The target is a CARD domain-containing protein from Protacanthopterygii, possibly a single domain of it: IHHLLGQKNNRVEFVDRHRSALIQTVTMVMPIADDLLQRGMMQGEKYAIIHAARTSQDQMRELYKILNNGEVKSAFYKILQDKERFLVQDLGGSIHTGARAHTHTPSNAE

The starting design is a 92-residue minibinder: MKKKLEVIRISENTYVVLLFEEDEDNGKRKLLGSFHFDVEKEGDEIKPKVLSERRFTDEEIIYYVILLVKLIKKEKDFPGNIEIDLEDLEEV

The predicted pose of the binder on its target:
């Protein structure tokens, strides 16, 4: 059980560490928001603000405002793993050399 | 099972609508869909414009928007979000 709680802390750290990258790269925000709302982890007013935001970046910025504890962050990670599997793999497992300038976007696809 | 609409006014002219299916026995809900629309006033008329939708048919959106515009005209103001049983809305 302690090992499972340690894994939750690692998921929470992933969410905090990659905030900027996730804001810039996640485009299908509303499916994630749907799931958080369904889980009772997002209020309708926040969902509405996200729904009406003009860009995916603004949607993600608003979504990050409700990630205020480890349980919600862990749920968000699990939702990302389900809906954005390759993005999670790239951010969590990818090692980029400085020579590639961290602009290698389709590396896992090739 | 009972369908409910949660209507949230996020600005002077923009409304976000969530459709839920609620289990009357335990109060648990399933989000069936959502959309948001702007309204534009021309004198006494209110003209809706749907901006984004999720999991609705065009017919469902038109139906709900017509009912909601009638309610907006009748109430003059939505002072925050409201929740409406669909059958009550259909009686307007």
């Amino acid at each position: 059980i302690h090992h499972l709680l340690g894994q939750k802390n690692n998921r929470v750290e992933f969410v905090d560490r990659h905030r900027s990258a996730l804001i810039q790269t996640v485009t299908m925000v509303m499916p994630i928001a749907d799931d958080l709302l369904q889980r009772g982890m997002m209020q309708g007013e926040k969902y509405a603000i996200i729904h009406a935001a003009r860009t995916s970046q603004d949607q993600m910025r608003e979504l990050y405002k409700i990630l205020n504890n480890g349980e919600v962050k862990s749920a968000f990670y699990k939702i990302l793993q389900d809906k954005e599997r390759f993005l999670v793999q790239d951010l969590g497992g990818s090692i980029h050399t400085g020579a590639r300038a961290h602009t290698h976007t389709p590396s896992n696809a090739e | 099972m009972k369908k409910k609409l949660e209507v949230i006014r996020i600005s002077e002219n923009t409304y976000v609508v969530l459709l839920f299916e609620e289990d009357e026995d335990n109060g648990k809900r399933k989000l069936l869909g959502s959309f948001h629309f702007d309204v534009e006033k021309e004198g006494d008329e209110i003209k809706p414009k749907v901006l984004s939708e999720r999991r609705f048919t065009d017919e469902e959106i038109i139906y709900y928007v017509i009912l909601l515009v009638k309610l907006i005209k009748k109430e003059k103001d939505f002072p925050g979000n409201i929740e409406i049983d669909l059958e009550d809305l259909e009686e307007v």

The site is a helical surface running from M30 to A52 of the target, and the binder meets it with four strands and a loop. Strands 1 and 2 cover target A48 and its neighbours, strand 3 reaches from target Q38 past Y47 to H51, and strand 4 lies by target M30, P31 and D34. All structures and outcomes here come from computing and comparing complexes, and none is measured. Each round makes substitutions in the best binder so far, called the template.

Round 1 tests L18I+R54Y, which is predicted to fall far short of the starting template in binding. In the template, L18 on strand 2 rests against target Y47, while R54 on strand 4 lies over target M30 and P31 and forms a salt bridge with D34. The variant cannot be placed reliably on the target, so no new contacts show which substitution is responsible.

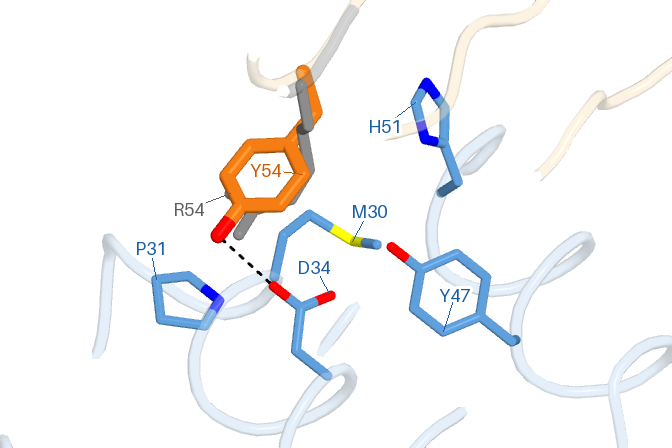
R54Y near target M30, P31 and D34, with the old side chain gray, the new one orange and target residues blue. In every panel, a dashed line is a polar contact in that particular model; a bond that most other predictions lack is treated as absent in the text.

Round 2 makes L18I alone, and the predicted effect on binding is stabilizing. Isoleucine keeps the contact with target Y47 and adds target L37, so its earlier branch point may suit this hydrophobic patch. L18I enters the template. The result also points to R54Y as the damaging substitution in the round 1 sequence.

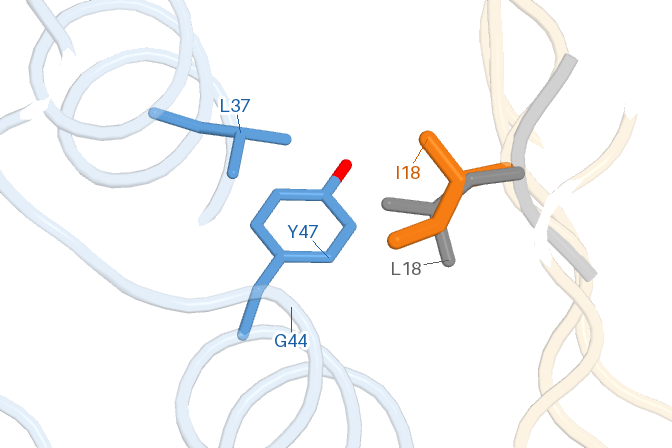
L18I beside target L37, G44 and Y47.

In round 3, L19V+K30R is expected to make the binder superior to the template. Position 19 on strand 2 has no lasting target contact with either side chain, and position 30 on strand 3 only grazes target Q38 as lysine or arginine. The contacts do not explain the gain. Both substitutions are carried forward.

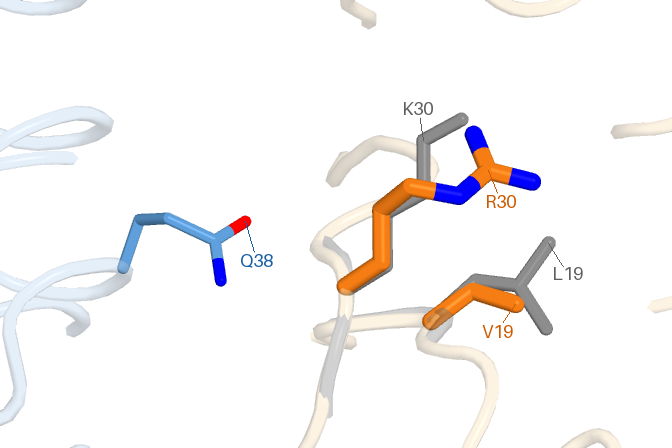
K30R and L19V, with target Q38.

Round 4 introduces S34N, which underperforms the template by a wide margin in modelled binding. Binder S34 on strand 3 sits against target Y47 and hydrogen-bonds to both Y47 and H51. With asparagine, no dependable binding arrangement emerges. A small hydroxyl probably fits between these rings in a way that the larger amide cannot, and serine stays.

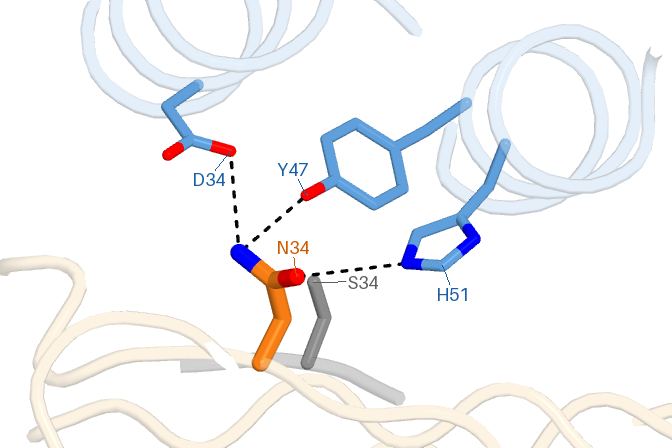
S34N among target D34, Y47 and H51.

Round 5 brings R30K+R54F, and the computed verdict is strongly destabilizing. Binder position 30 still just brushes target Q38. F54 lies against target P31 and D34, but loses arginine's salt bridge and its contact with target M30. Leaving a carboxylate beside a ring with no polar group may be costly, although the return to lysine could also contribute. Neither is kept.

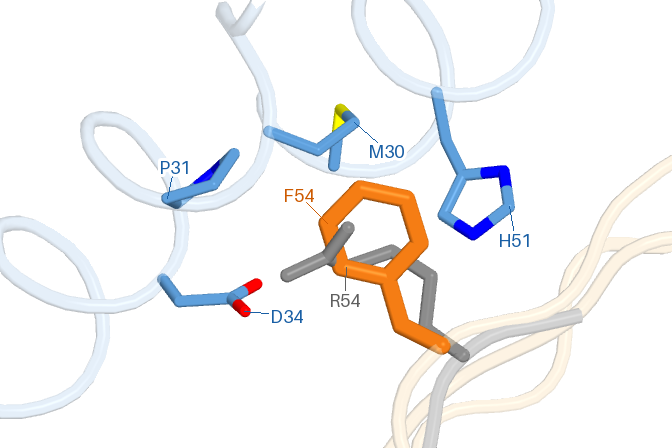
R54F with target M30, P31, D34 and H51.

In round 6, I8M+R29H leaves the binder far inferior to the template in predicted binding. On strand 1, M8 keeps target G44 and A48 but loses E45. On strand 3, H29 hardly meets target Q38, where R29 makes a backbone hydrogen bond. Binder E6 also ceases to sit near the like-charged target E45, but any relief is evidently too small to save the pair.

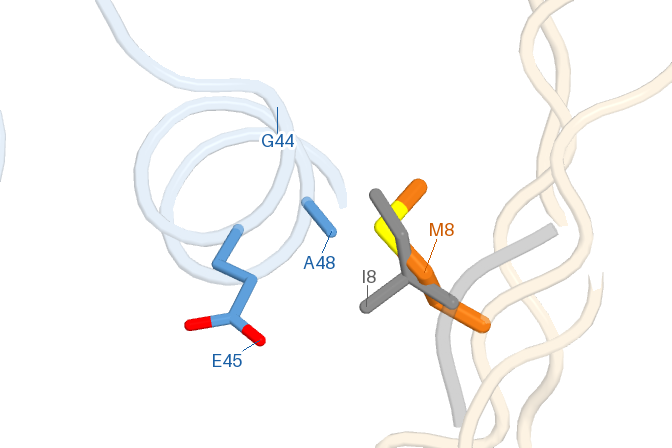
I8M against target G44, E45 and A48.

The round 7 binder carries I18M+R54V and is predicted to underperform the template. M18 adds target G44 to the existing contacts with L37 and Y47, whereas the short V54 gives up target M30, P31 and the D34 salt bridge. The loss on strand 4 plausibly outweighs any extra packing on strand 2, and the template stands.

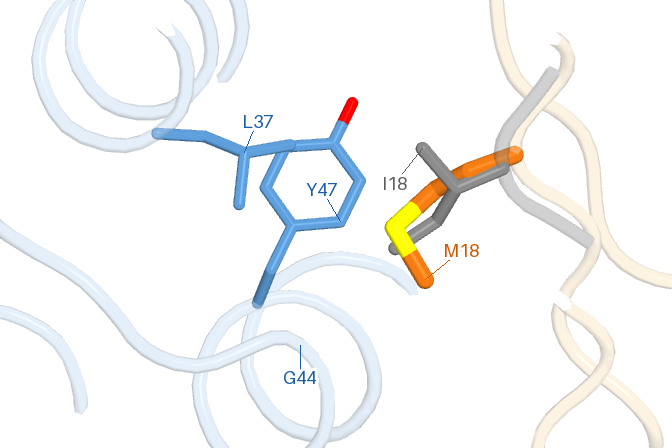
I18M beside target L37, G44 and Y47.

Round 8 combines I8V+R54Y, with a stabilizing effect on modelled binding. V8 retains target E45 and A48 and releases G44. Y54 covers target M30, P31 and D34, and a hydrogen bond to D34 replaces the salt bridge. Elsewhere, binder I18 shifts from target L37 to G44, and binder L31 trades target D34 and L37 for Y47.

Tyrosine offers both a packing surface and a hydrogen-bond donor, as arginine does. Yet it is harmful in round 1, so its fit seems to depend on the surrounding sequence, perhaps on the smaller V8 letting the sheet settle differently. The credit belongs to the pair, and both join the template.

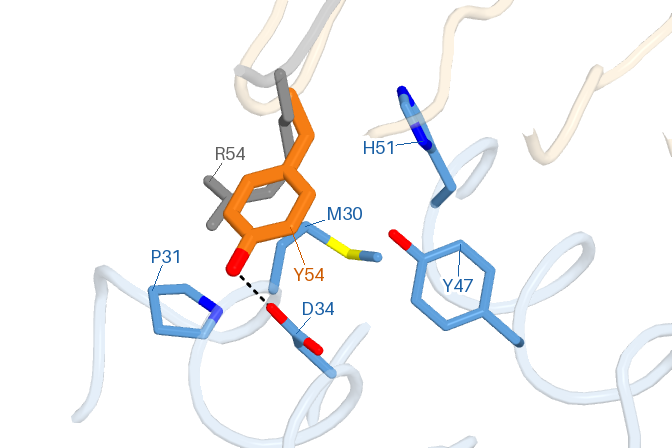
R54Y with target M30, P31, D34, Y47 and H51.

In round 9, V16F+R55M is expected to make binding far inferior to the template's. Binder V16 on strand 2 nestles against target A48 and H51, and R55 in the loop forms a salt bridge with target D34. The variant finds no convincing placement and is dropped. Crowding by phenylalanine is a reasonable guess, but it is not separated from the loss of charge.

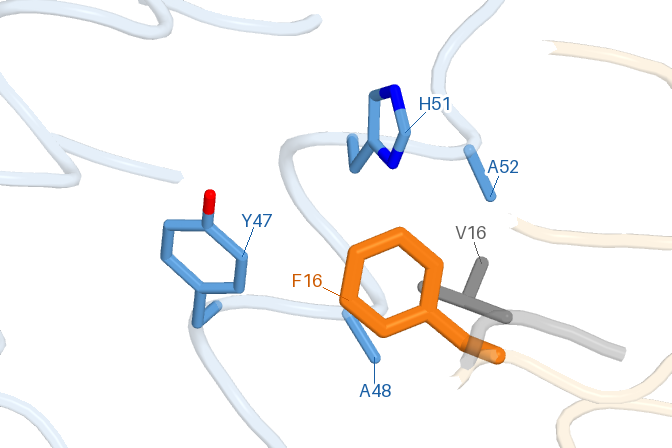
V16F facing target Y47, A48, H51 and A52.

Round 10 tests S52N+Y54V, which trails the template badly in predicted binding. On strand 4, N52 loses serine's hydrogen bond to target H51, and V54 holds none of tyrosine's contacts. Binder L31 leaves target Y47 for D34, L37 and a backbone hydrogen bond to Q38, apparently without making up the difference. As in round 7, valine seems too short for position 54, and the pair is discarded.

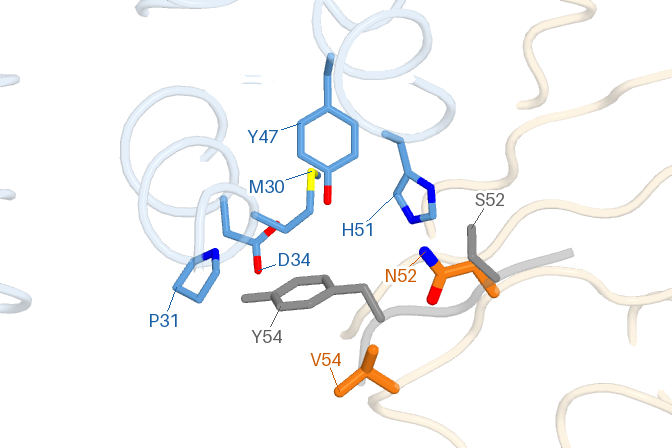
Y54V and S52N near target M30, P31, D34 and H51.

Round 11 makes R30A+R55E, and the computed verdict is roughly neutral. A30 gives up a glancing contact with target Q38, E55 loses the salt bridge to target D34, and binder L31 picks up contact with that aspartate. Tolerance of a charge reversal suggests that the loop's salt bridge adds little, unless the other changes offset its loss. The template is unchanged.

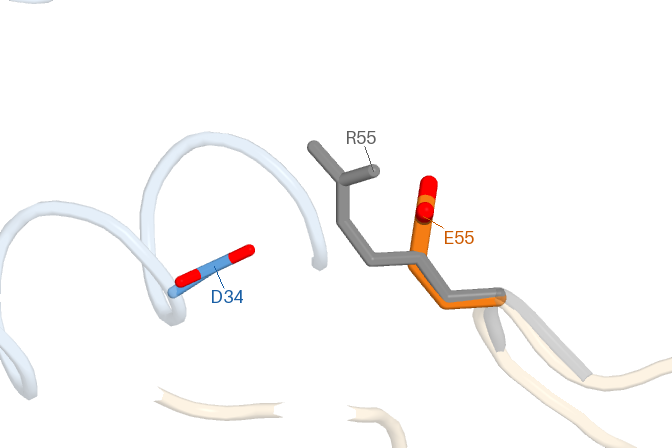
R55E and target D34.

In round 12, E6Y+I10L puts the binder about on par with the template in predicted binding. Where binder E6 only skims target G44 and E45, Y6 lies against both and hydrogen-bonds to E45. Further along strand 1, L10 exchanges isoleucine's packing against target A48 and A52 for faint contacts with A48, I49 and A52. A gain and a loss may cancel here, and neither substitution is adopted.

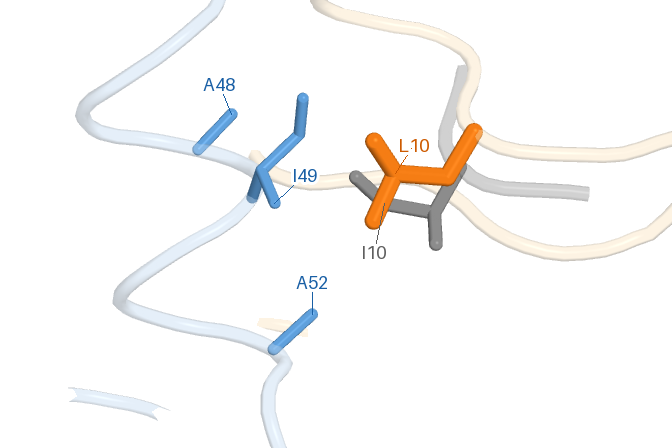
I10L over target A48, I49 and A52.

The round 13 binder carries I18V+R30M and is modelled to underperform the template severely, with no trustworthy position on the target. In the template, I18 meets target G44 and Y47, while R30 scarcely reaches target Q38. Since position 30 accepts alanine in round 11, the shortened side chain at 18 is the likelier cause, though it is not tested alone.

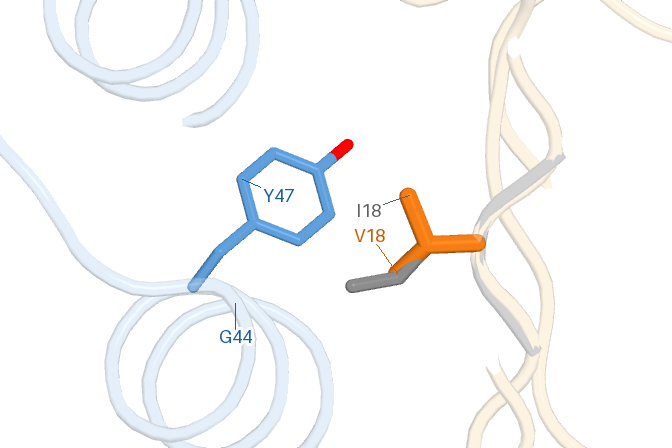
I18V laid onto the earlier design's pose, with target G44 and Y47.

Round 14 introduces H36N, which is predicted to be strongly destabilizing. Binder H36 on strand 3 hydrogen-bonds to target H51 in the starting design, but in the current template it simply leans on target A52. The asparagine variant has no reliable docking and is set aside. The ring's shape may matter more than this modest contact suggests.

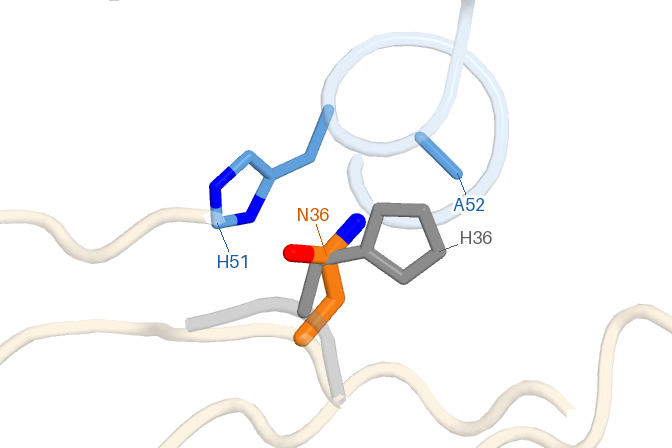
H36N next to target H51 and A52.

In round 15, V8I+H36Y makes the binder far inferior in computed binding, and its placement is uncertain. The template's V8 contacts target E45 and A48, and its H36 contacts target A52. Both substitutions add bulk. Tyrosine may not fit at 36, and the variant also restores the I8 and Y54 pairing of round 1, so either could be at fault.

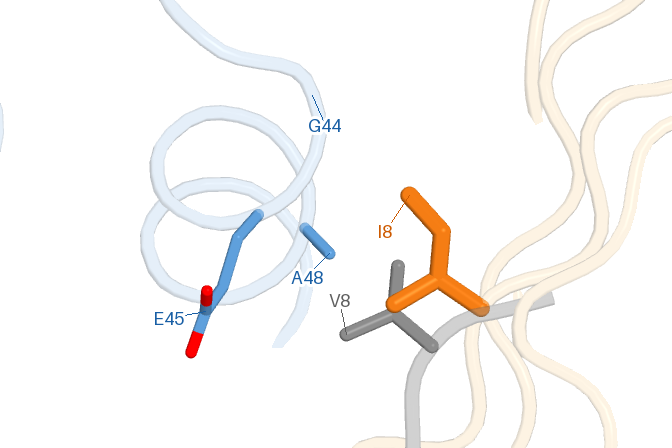
V8I against target G44, E45 and A48.

Round 16 tests I10M+I18F, which is expected to bind far less well than the template. Binder I10 sits on target A48 and A52, and binder I18 on target G44 and Y47. The prediction settles on no clear complex for the variant. A flexible methionine and a broad ring may match these surfaces less well than compact, branched side chains, and both isoleucines stay.

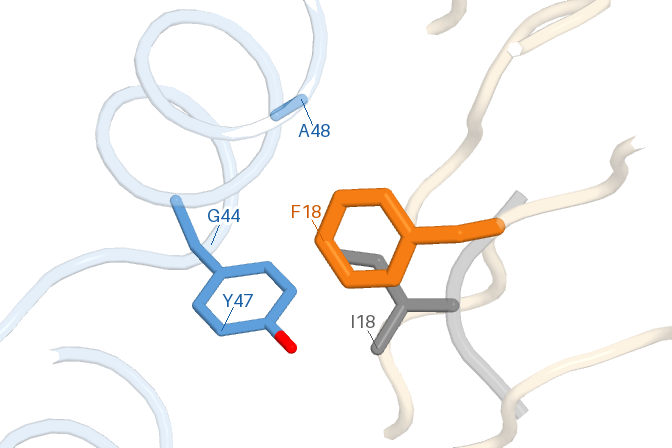
I18F beside target G44, Y47 and A48.

Round 17 brings V16L+L31R, with a strongly destabilizing effect on predicted binding. Leucine enlarges the side chain facing target A48 and H51, and arginine puts a charge where binder L31 meets the ring of target Y47. Either could disturb the packing, but without a credible bound structure the cause remains open. The pair is rejected.

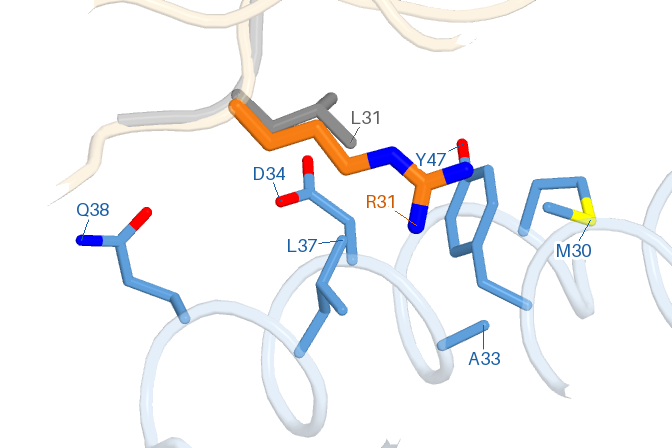
L31R laid onto the earlier design's pose, near target D34, L37, Q38 and Y47.

The best design is the round 8 template, which carries I8V+L18I+L19V+K30R+R54Y and is predicted to bind far better than the start, with a confidently modelled interface: MKKKLEVVRISENTYVVIVFEEDEDNGKRRLLGSFHFDVEKEGDEIKPKVLSEYRFTDEEIIYYVILLVKLIKKEKDFPGNIEIDLEDLEEV

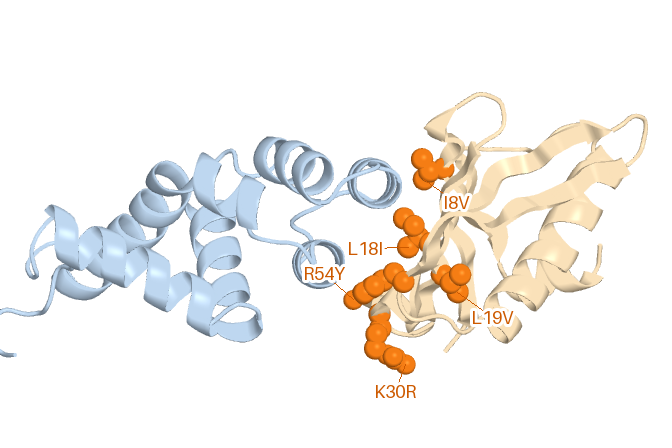
The final complex, with the target pale blue, the binder pale orange and side chains that differ from the start as orange spheres.

For this target, the predictions favor compact, branched hydrophobic side chains against the helix bearing G44, Y47, A48 and A52. Binder V8, I10, V16 and I18 supply them, with L31 also resting on target Y47. Next to that patch they favor a small hydroxyl at binder position 34, bonding to target Y47 and H51, and histidine at 36. Single substitutions support both choices, while the case for binder S52, another partner of target H51, rests on a paired change.

At binder position 54, the predictions favor a side chain that covers target M30 and P31 and offers D34 a polar partner. Arginine does this, and so does tyrosine in the sequence containing V8, V19 and R30. Binder positions 6 and 55 appear more tolerant, and the benefit of L19V+K30R is unexplained.

The predictions argue against asparagine at binder position 34 or 36. With less certainty, because these substitutions come in pairs, they also disfavor methionine at 8, extra bulk at 16, valine or phenylalanine at 18, arginine at 31, tyrosine at 36, and valine or phenylalanine at 54.